# Nanobody variants against an NADPH-dependent FMN reductase-like domain-containing protein

The target is an NADPH-dependent FMN reductase-like domain-containing protein from Bacteroidota.

Target sequence, possibly a single domain: MKVEYYLTVSGSPHPDSANSRLLAALAALSPVATKSSFPVDHLPLFQPSLDQSPLSPSVIEWRRDWELARAVVISTPAYLDNLPGVLKNALDWLTTPGVAQDKPVLALTFCPHAPRGAHAMESLLWSLQALGTRVVAQLPCYQNEVSFDKNGDIEAGPEREILTEALRLLP

Starting nanobody (VHH), numbered sequentially along the chain: QLQLVESGGGLVQAGGSLRLSCTASGSTFVMGWFRQGPGKEREFVAVIRVSDGSTYYVDSVKGRFTISRDNAKNTLYLQMNSLKSEDTAVYYCAAVRKTGNWVRYYWGKGTRVTVSS

Backbone model:
Amino acid sequence: MKVEYYLTVSGSPHPDSANSRLLAALAALSPVATKSSFPVDHLPLFQPSLDQSPLSPSVIEWRRDWELARAVVISTPAYLDNLPGVLKNALDWLTTPGVAQDKPVLALTFCPHAPRGAHAMESLLWSLQALGTRVVAQLPCYQNEVSFDKNGDIEAGPEREILTEALRLLP
Amino acid sequence: QLQLVESGGGLVQAGGSLRLSCTASGSTFVMGWFRQGPGKEREFVAVIRVSDGSTYYVDSVKGRFTISRDNAKNTLYLQMNSLKSEDTAVYYCAAVRKTGNWVRYYWGKGTRVTVSS
Repeated sequence: MKVEYYLTVSGSPHPDSANSRLLAALAALSPVATKSSFPVDHLPLFQPSLDQSPLSPSVIEWRRDWELARAVVISTPAYLDNLPGVLKNALDWLTTPGVAQDKPVLALTFCPHAPRGAHAMESLLWSLQALGTRVVAQLPCYQNEVSFDKNGDIEAGPEREILTEALRLLP
Repeated sequence: QLQLVESGGGLVQAGGSLRLSCTASGSTFVMGWFRQGPGKEREFVAVIRVSDGSTYYVDSVKGRFTISRDNAKNTLYLQMNSLKSEDTAVYYCAAVRKTGNWVRYYWGKGTRVTVSS
């Protein structure tokens, strides 16, 4: 089966979050169809002993979304200058061999202003490396530098062009 | 480290023209011009995508300013025609470069444009 979508993953569980808004706007810029992941806080807390049958339906869906995705776009805020716990937990569920291996990833932080989120980006990259993903680019983005129009699209400007070029790095 | 060197600023009468140049020391992803007028915040002026040459401008300069790039010389240009007093500003070259997997902004030191009436 040929897989034809990018999976978008928000590190914030809130559907109205800035990160979810950015990812929705990126869908309009994407040359490939996108699929939003379910909220990452719907996953159970990871324990190695629970990584066996029977798995929670949410874990099954989460792993399938990653397996079927052509690439993954992650946008995360920083909580306590690090990843949101729910995002880290979601990544922990991908430790099963082969699920995230060689998966192309565009890694974004979307924090209120520079230089916030640097440690969150570092932490994200460590987990993505441990999972064996192929990070194609990491790009800190800032809410005070990105404007959205009334339709939720990113307004014309340098950030829109940068994000368009970053998406082009995905296969 | 990417170095950006601007030139071409100066004093010009309203209705006149200037051409700004910016030479980049290495490959770039996106390049653009920003400006900061007296007592104002820095604002976007124009941007060009290196990959396909697509350009975008702030509304106040459309039809008057043209951004372009010479790939062989790694040089960005801003042709500014029909200049107005409100175009008076320090103009900054900006470039975005992928270094390893990092996508980062680089800024020039700026070149001053003064438009007299």

All structures and binding outcomes described here are computed predictions, and none has been measured.

(1) The mutation S51I makes the starting nanobody a far poorer predicted binder. Binder S51 hydrogen-bonds to E165 and R168, which lie about one turn apart on a target helix. Isoleucine has no hydroxyl to offer these charged residues, and the mutant cannot be placed reliably on the target. A small polar side chain probably suits this spot better than a branched hydrocarbon. The starting sequence remains the working design.

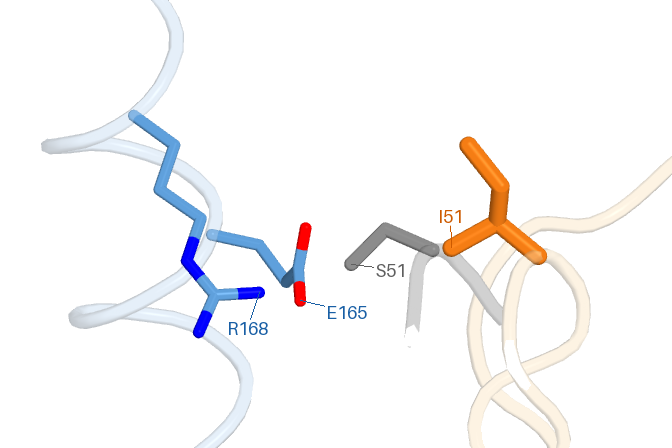
S51I beside target E165 and R168, with the old side chain in gray, the new one in orange and target residues in blue. In every panel, a dashed line is a polar contact in that particular model; the text counts only contacts that most of the models share.

(2) V103L is predicted to be helpful. Binder V103, in CDR3, forms a backbone-to-backbone hydrogen bond with Q138 of a target strand and rests against the neighbouring L139. Leucine preserves both interactions and also reaches target A137, so its extra carbon may cover this nonpolar surface more fully. Elsewhere, binder F29 gains contact with target A166, while binder K98 loses A137 and binder Y56 loses R160. L103 enters the working design.

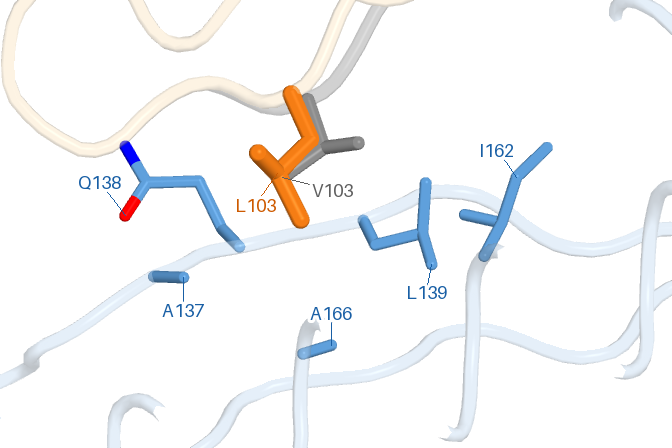
V103L with target A137, Q138, L139, I162 and A166.

(3) The W102Y design is inferior to the working design by the score. Binder W102 spreads its indole over target M121, L125, Q138 and P140, whereas tyrosine touches only Q138. The flanking binder residues also lose hydrogen bonds, N101 to the backbone of target V135 and L103 to that of Q138. The penalty may therefore come from a disturbed pairing of CDR3 with the strand, and need not reflect the smaller ring's lost packing. W102 is retained.

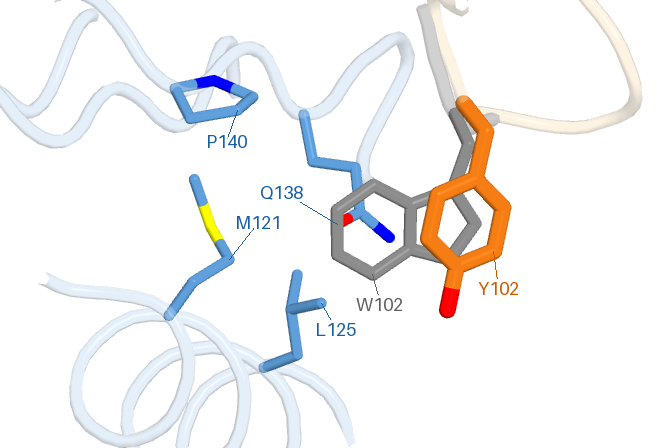
W102Y with target M121, L125, Q138 and P140.

(4) With Y56M, the nanobody is expected to be a much weaker binder. Binder Y56 lies near the target helix bearing R160 and E161 but has no consistent contact in the working design, and the methionine variant yields no dependable binding pose. The contacts do not explain so large an effect. Tyrosine stays.

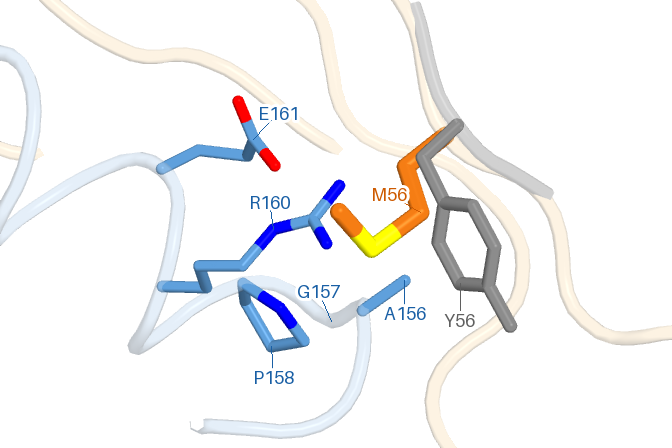
Y56M laid onto the earlier design's pose, near target A156, G157, P158, R160 and E161.

(5) N101D is predicted to be very harmful. Binder N101 hydrogen-bonds to the backbone of target V135, lies against V136 and A137, and pairs its own backbone with that of Q138. Aspartate keeps the pairing and packs against Q138 but gives up the other contacts. Although the two side chains are nearly the same shape, only asparagine can donate a hydrogen bond, and a negative charge is probably unwelcome beside backbone carbonyls. The mutation is dropped.

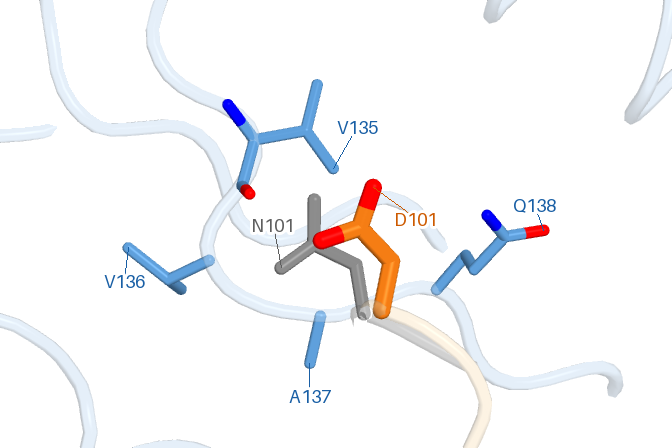
N101D alongside target V135, V136, A137 and Q138.

(6) K98L gives a better predicted binder. Binder K98 hydrogen-bonds to the backbone of target V136 and packs against L169, and leucine keeps only the latter contact. A plausible reading is that a hydrophobic side chain serves L169 without the cost of partly burying a charge, which outweighs the lost bond. Among other shifts, binder N101 gains a hydrogen bond to target Q138, and binder W102 loses contact with M121 and P140. The working design now carries L98 and L103.

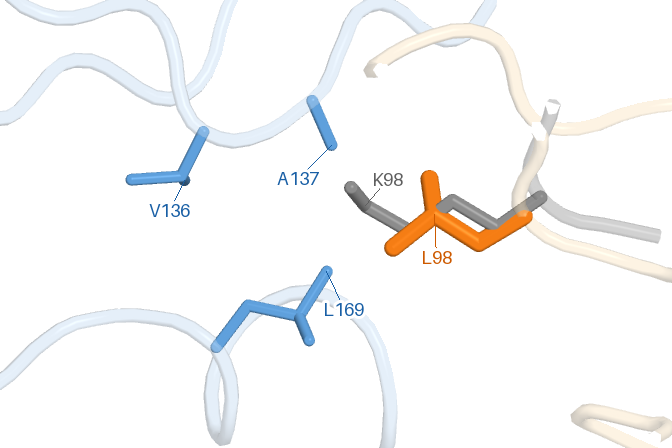
K98L with target V136, A137 and L169.

(7) The F29L design is superior by the score. Binder F29, in CDR1, sits against E165, A166 and L169 of the target helix, while leucine only grazes E165 and L169. Binder L103 now picks up target A166 and L169, which suggests that removing the ring lets CDR3 settle against the helix. The improvement comes even though binder N101 loses its hydrogen bond to target V135 in this model. L29 is carried forward.

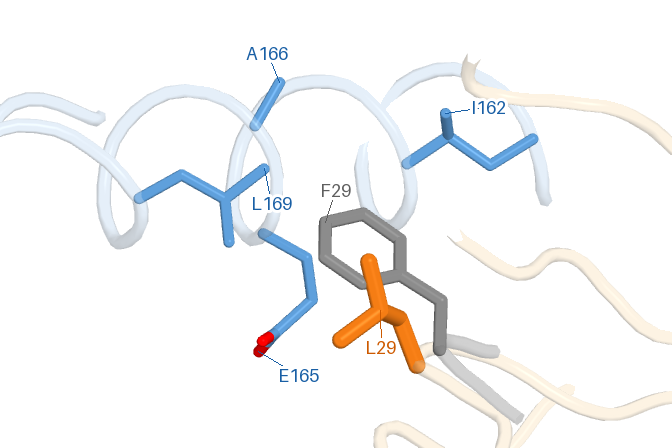
F29L with target I162, E165, A166 and L169.

(8) The design with V96A is expected to be a stronger binder. Valine and alanine at this binder position both contact target I162, so the differences lie around them. Binder L103 gains target I162, Y56 gains A156 and W102 regains P140, while binder V30, V47 and R49 give up some packing on the helix. The smaller side chain may leave room for L103 to approach I162. A96 joins L29, L98 and L103 in the working design.

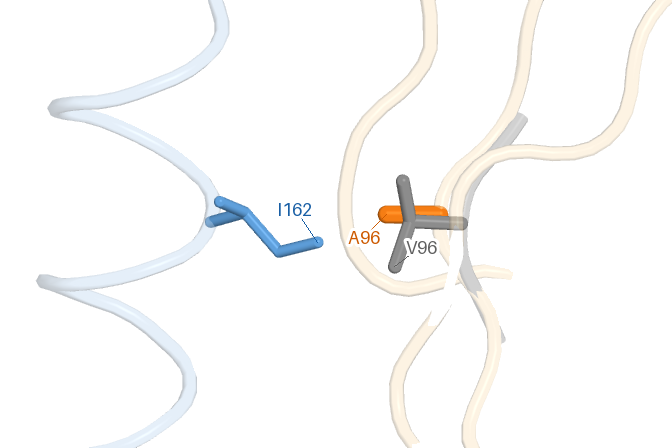
V96A next to target I162.

(9) A96F, at the same position, produces a far poorer predicted binder. Phenylalanine keeps the contact with target I162 and extends to L139, but binder L103 loses I162 and touches target A137 and L169 instead. The ring appears to take space that L103 would otherwise use. With alanine ahead of both valine and phenylalanine, small size seems to matter more here than reach. A96 is kept.

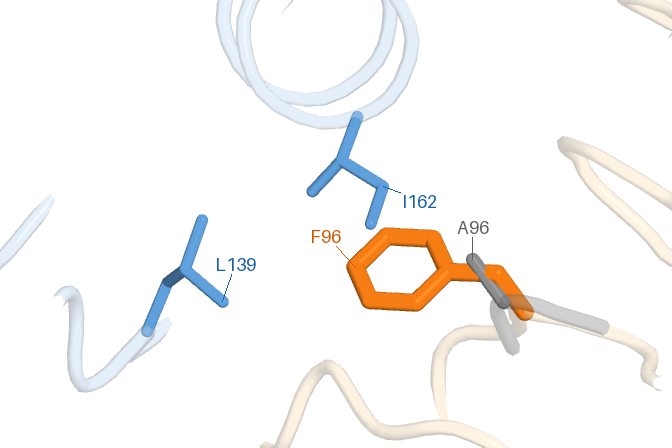
A96F with target L139 and I162.

(10) L103E is predicted to be severely harmful. In the working design, binder L103 pairs its backbone with target Q138 and sets its side chain among L139, I162 and A166, bridging the strand and the helix. No credible complex emerges with glutamate, presumably because a carboxylate would have to shed water in a hydrophobic site that offers no compensating charge. The working design is unchanged.

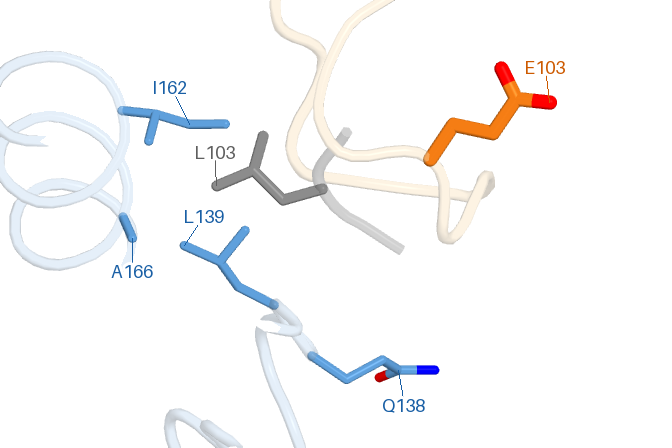
L103E laid onto the earlier design's pose, with target Q138, L139, I162 and A166.

(11) By the score, L98F is far inferior to the working design. Binder L98 contacts target A137 and L169, and phenylalanine retains both while adding L139. However, binder L103 loses target A166, V30 trades E165 for I162, and Y105 loses its hydrogen bond to the backbone of P158. As at position 96, a ring reaching toward L139 may crowd its neighbours and shift the nanobody on the helix. Leucine stays at position 98.

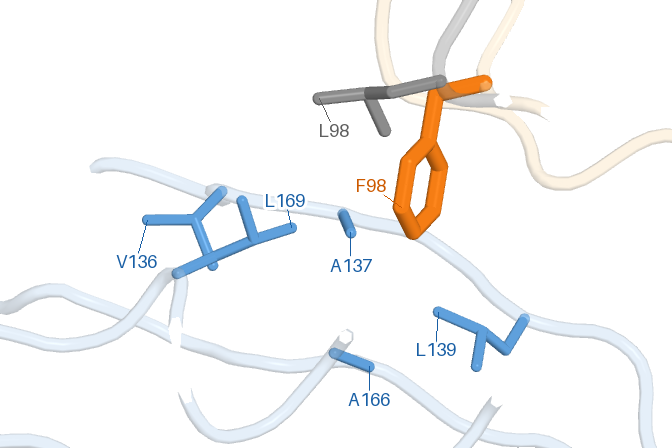
L98F with target V136, A137, L139, A166 and L169.

(12) V30R is expected to make a much weaker binder. Binder V30 lies against target E161 and E165, and the arginine variant has no reliably modelled position on the target. Two nearby glutamates might seem to invite a positive charge, but both already form salt bridges with binder R49. Arginine is probably too long for a position held so close to the helix, and it may also repel R49. The mutation is not adopted.

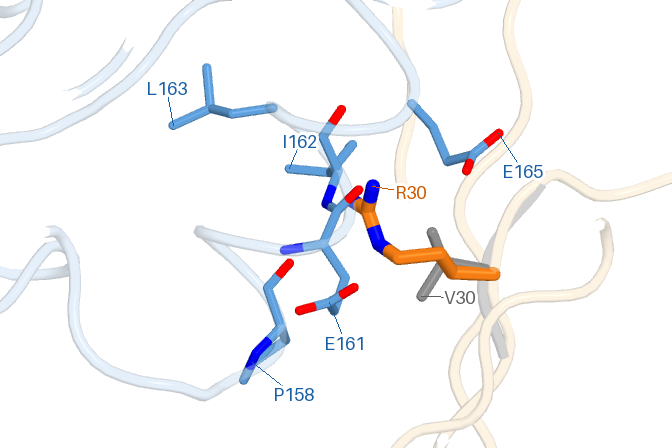
V30R laid onto the earlier design's pose, with target P158, E161, I162, L163 and E165.

(13) The Y56D design is a poorer predicted binder. In the present working design, binder Y56 packs against target A156, R160 and E161. Aspartate still touches A156 and forms a salt bridge with R160, but it also sits close to the like-charged E161. Repulsion and the loss of the ring may outweigh both this bridge and another gained between binder D52 and target R168. Since methionine also fares badly in an earlier background, the position seems to prefer an aromatic residue, and Y56 remains.

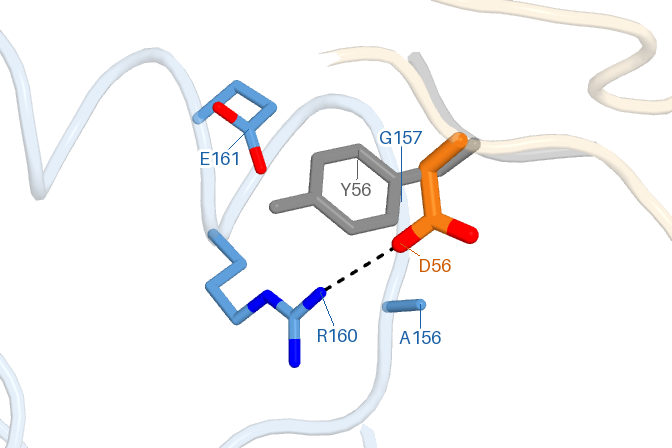
Y56D with target A156, G157, R160 and E161.

(14) L103T is predicted to do substantial harm. It removes the binder leucine that spans target L139, I162 and A166, and the resulting nanobody cannot be positioned with any confidence. Threonine is uncharged and close in shape to the starting valine, which does support a modelled complex. Its hydroxyl is thus a likely liability, added to its short reach, in keeping with the result for glutamate. L103 is retained.

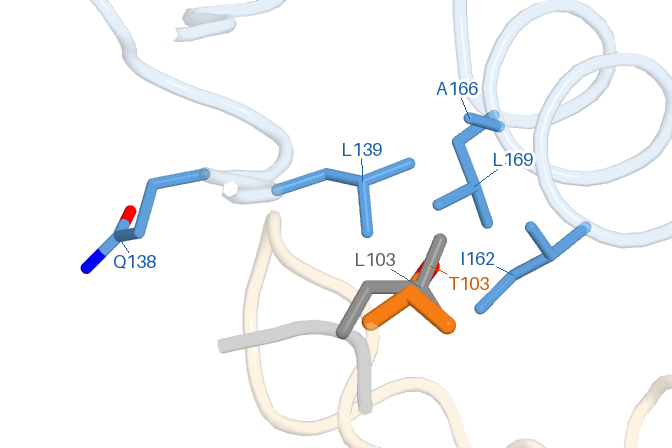
L103T laid onto the earlier design's pose, with target Q138, L139, I162, A166 and L169.

(15) The charge reversal R104D is greatly inferior by the score. Binder R104 only brushes target I162, and aspartate makes no lasting contact, so direct interactions explain little. On either side, binder L103 loses target A166 and binder Y105 loses its hydrogen bond to the P158 backbone, although some contacts appear elsewhere. A change in loop shape or longer-range repulsion from the acidic helix could be responsible. The working design keeps R104.

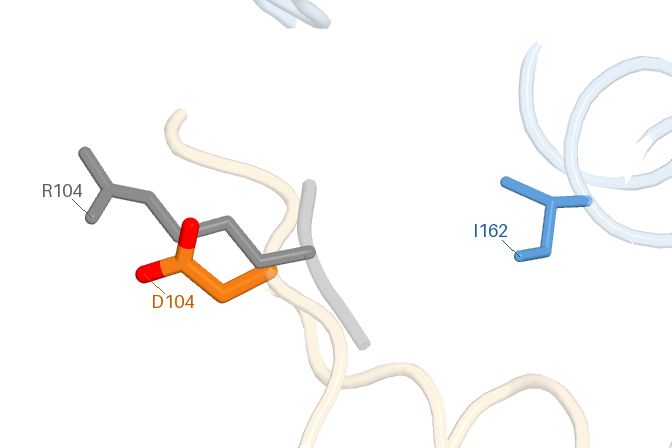
R104D near target I162.

(16) W102I is predicted to be harmless, leaving the outcome about the same. Of the tryptophan's target partners, M121, L125, Q138 and P140, isoleucine keeps only Q138, and binder S51 gains a hydrogen bond to target R168. Tyrosine gives up the same packing in design 3 and fares worse, so the indole's broad coverage does not appear essential. The difference may be that isoleucine spares the flanking hydrogen bonds to the strand, though the two backgrounds also differ. With no clear gain, W102 stays.

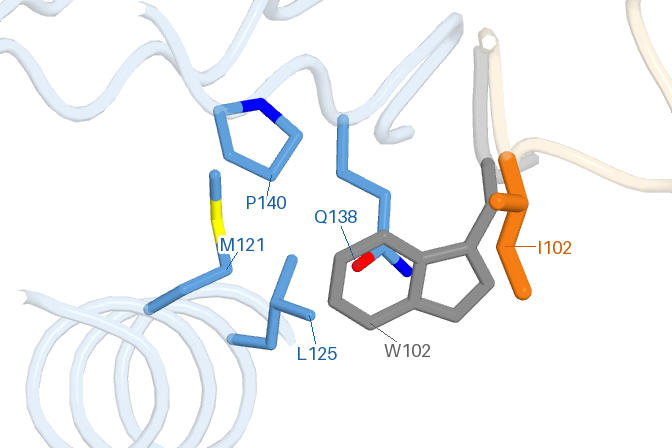
W102I with target M121, L125, Q138 and P140.

The best of the series is design 8, which combines F29L, V96A, K98L and V103L. It is a far better predicted binder than the starting nanobody, and its interface is modelled with confidence.

Final sequence: QLQLVESGGGLVQAGGSLRLSCTASGSTLVMGWFRQGPGKEREFVAVIRVSDGSTYYVDSVKGRFTISRDNAKNTLYLQMNSLKSEDTAVYYCAAARLTGNWLRYYWGKGTRVTVSS

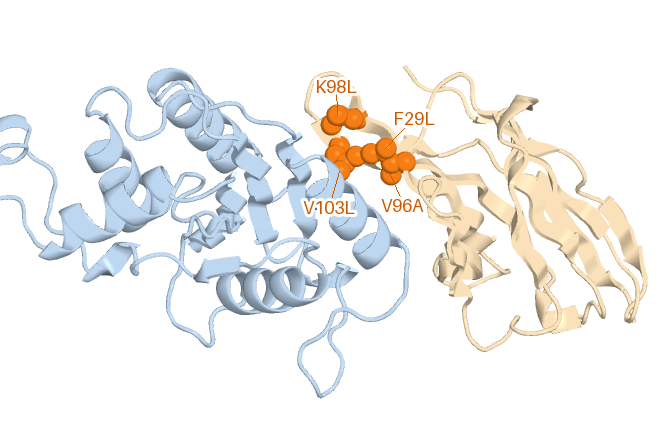
The whole final complex, with the target in pale blue, the binder in pale orange and the side chains that differ from the start as orange spheres.

Against this target, the predictions favor a binder that pairs CDR3 with the strand around Q138 and fills the hydrophobic surface between that strand and the adjacent helix with well-sized aliphatic groups. Leucine at binder position 103 spans target L139, I162 and A166, and leucine at 98 covers A137 and L169. Alanine at 96 and leucine at 29 do better than the larger residues tried, probably by leaving room for that packing. Asparagine is preferred at 101, where it bonds to the backbone of target V135, and position 102 accepts tryptophan or isoleucine.

Along the helix, the favored design keeps binder R49 in salt bridges with target E161 and E165, a small polar S51 bonded to E165, a compact V30, and an aromatic Y56 against A156, R160 and E161. Binder F34, F44 and Y105 surround target P158, although these three and R49 are not varied. The predictions argue against phenylalanine at binder positions 96 and 98, polar or charged residues at 103, and aspartate at 56, 101 or 104. They also disfavor arginine at 30, isoleucine at 51, methionine at 56 and tyrosine at 102.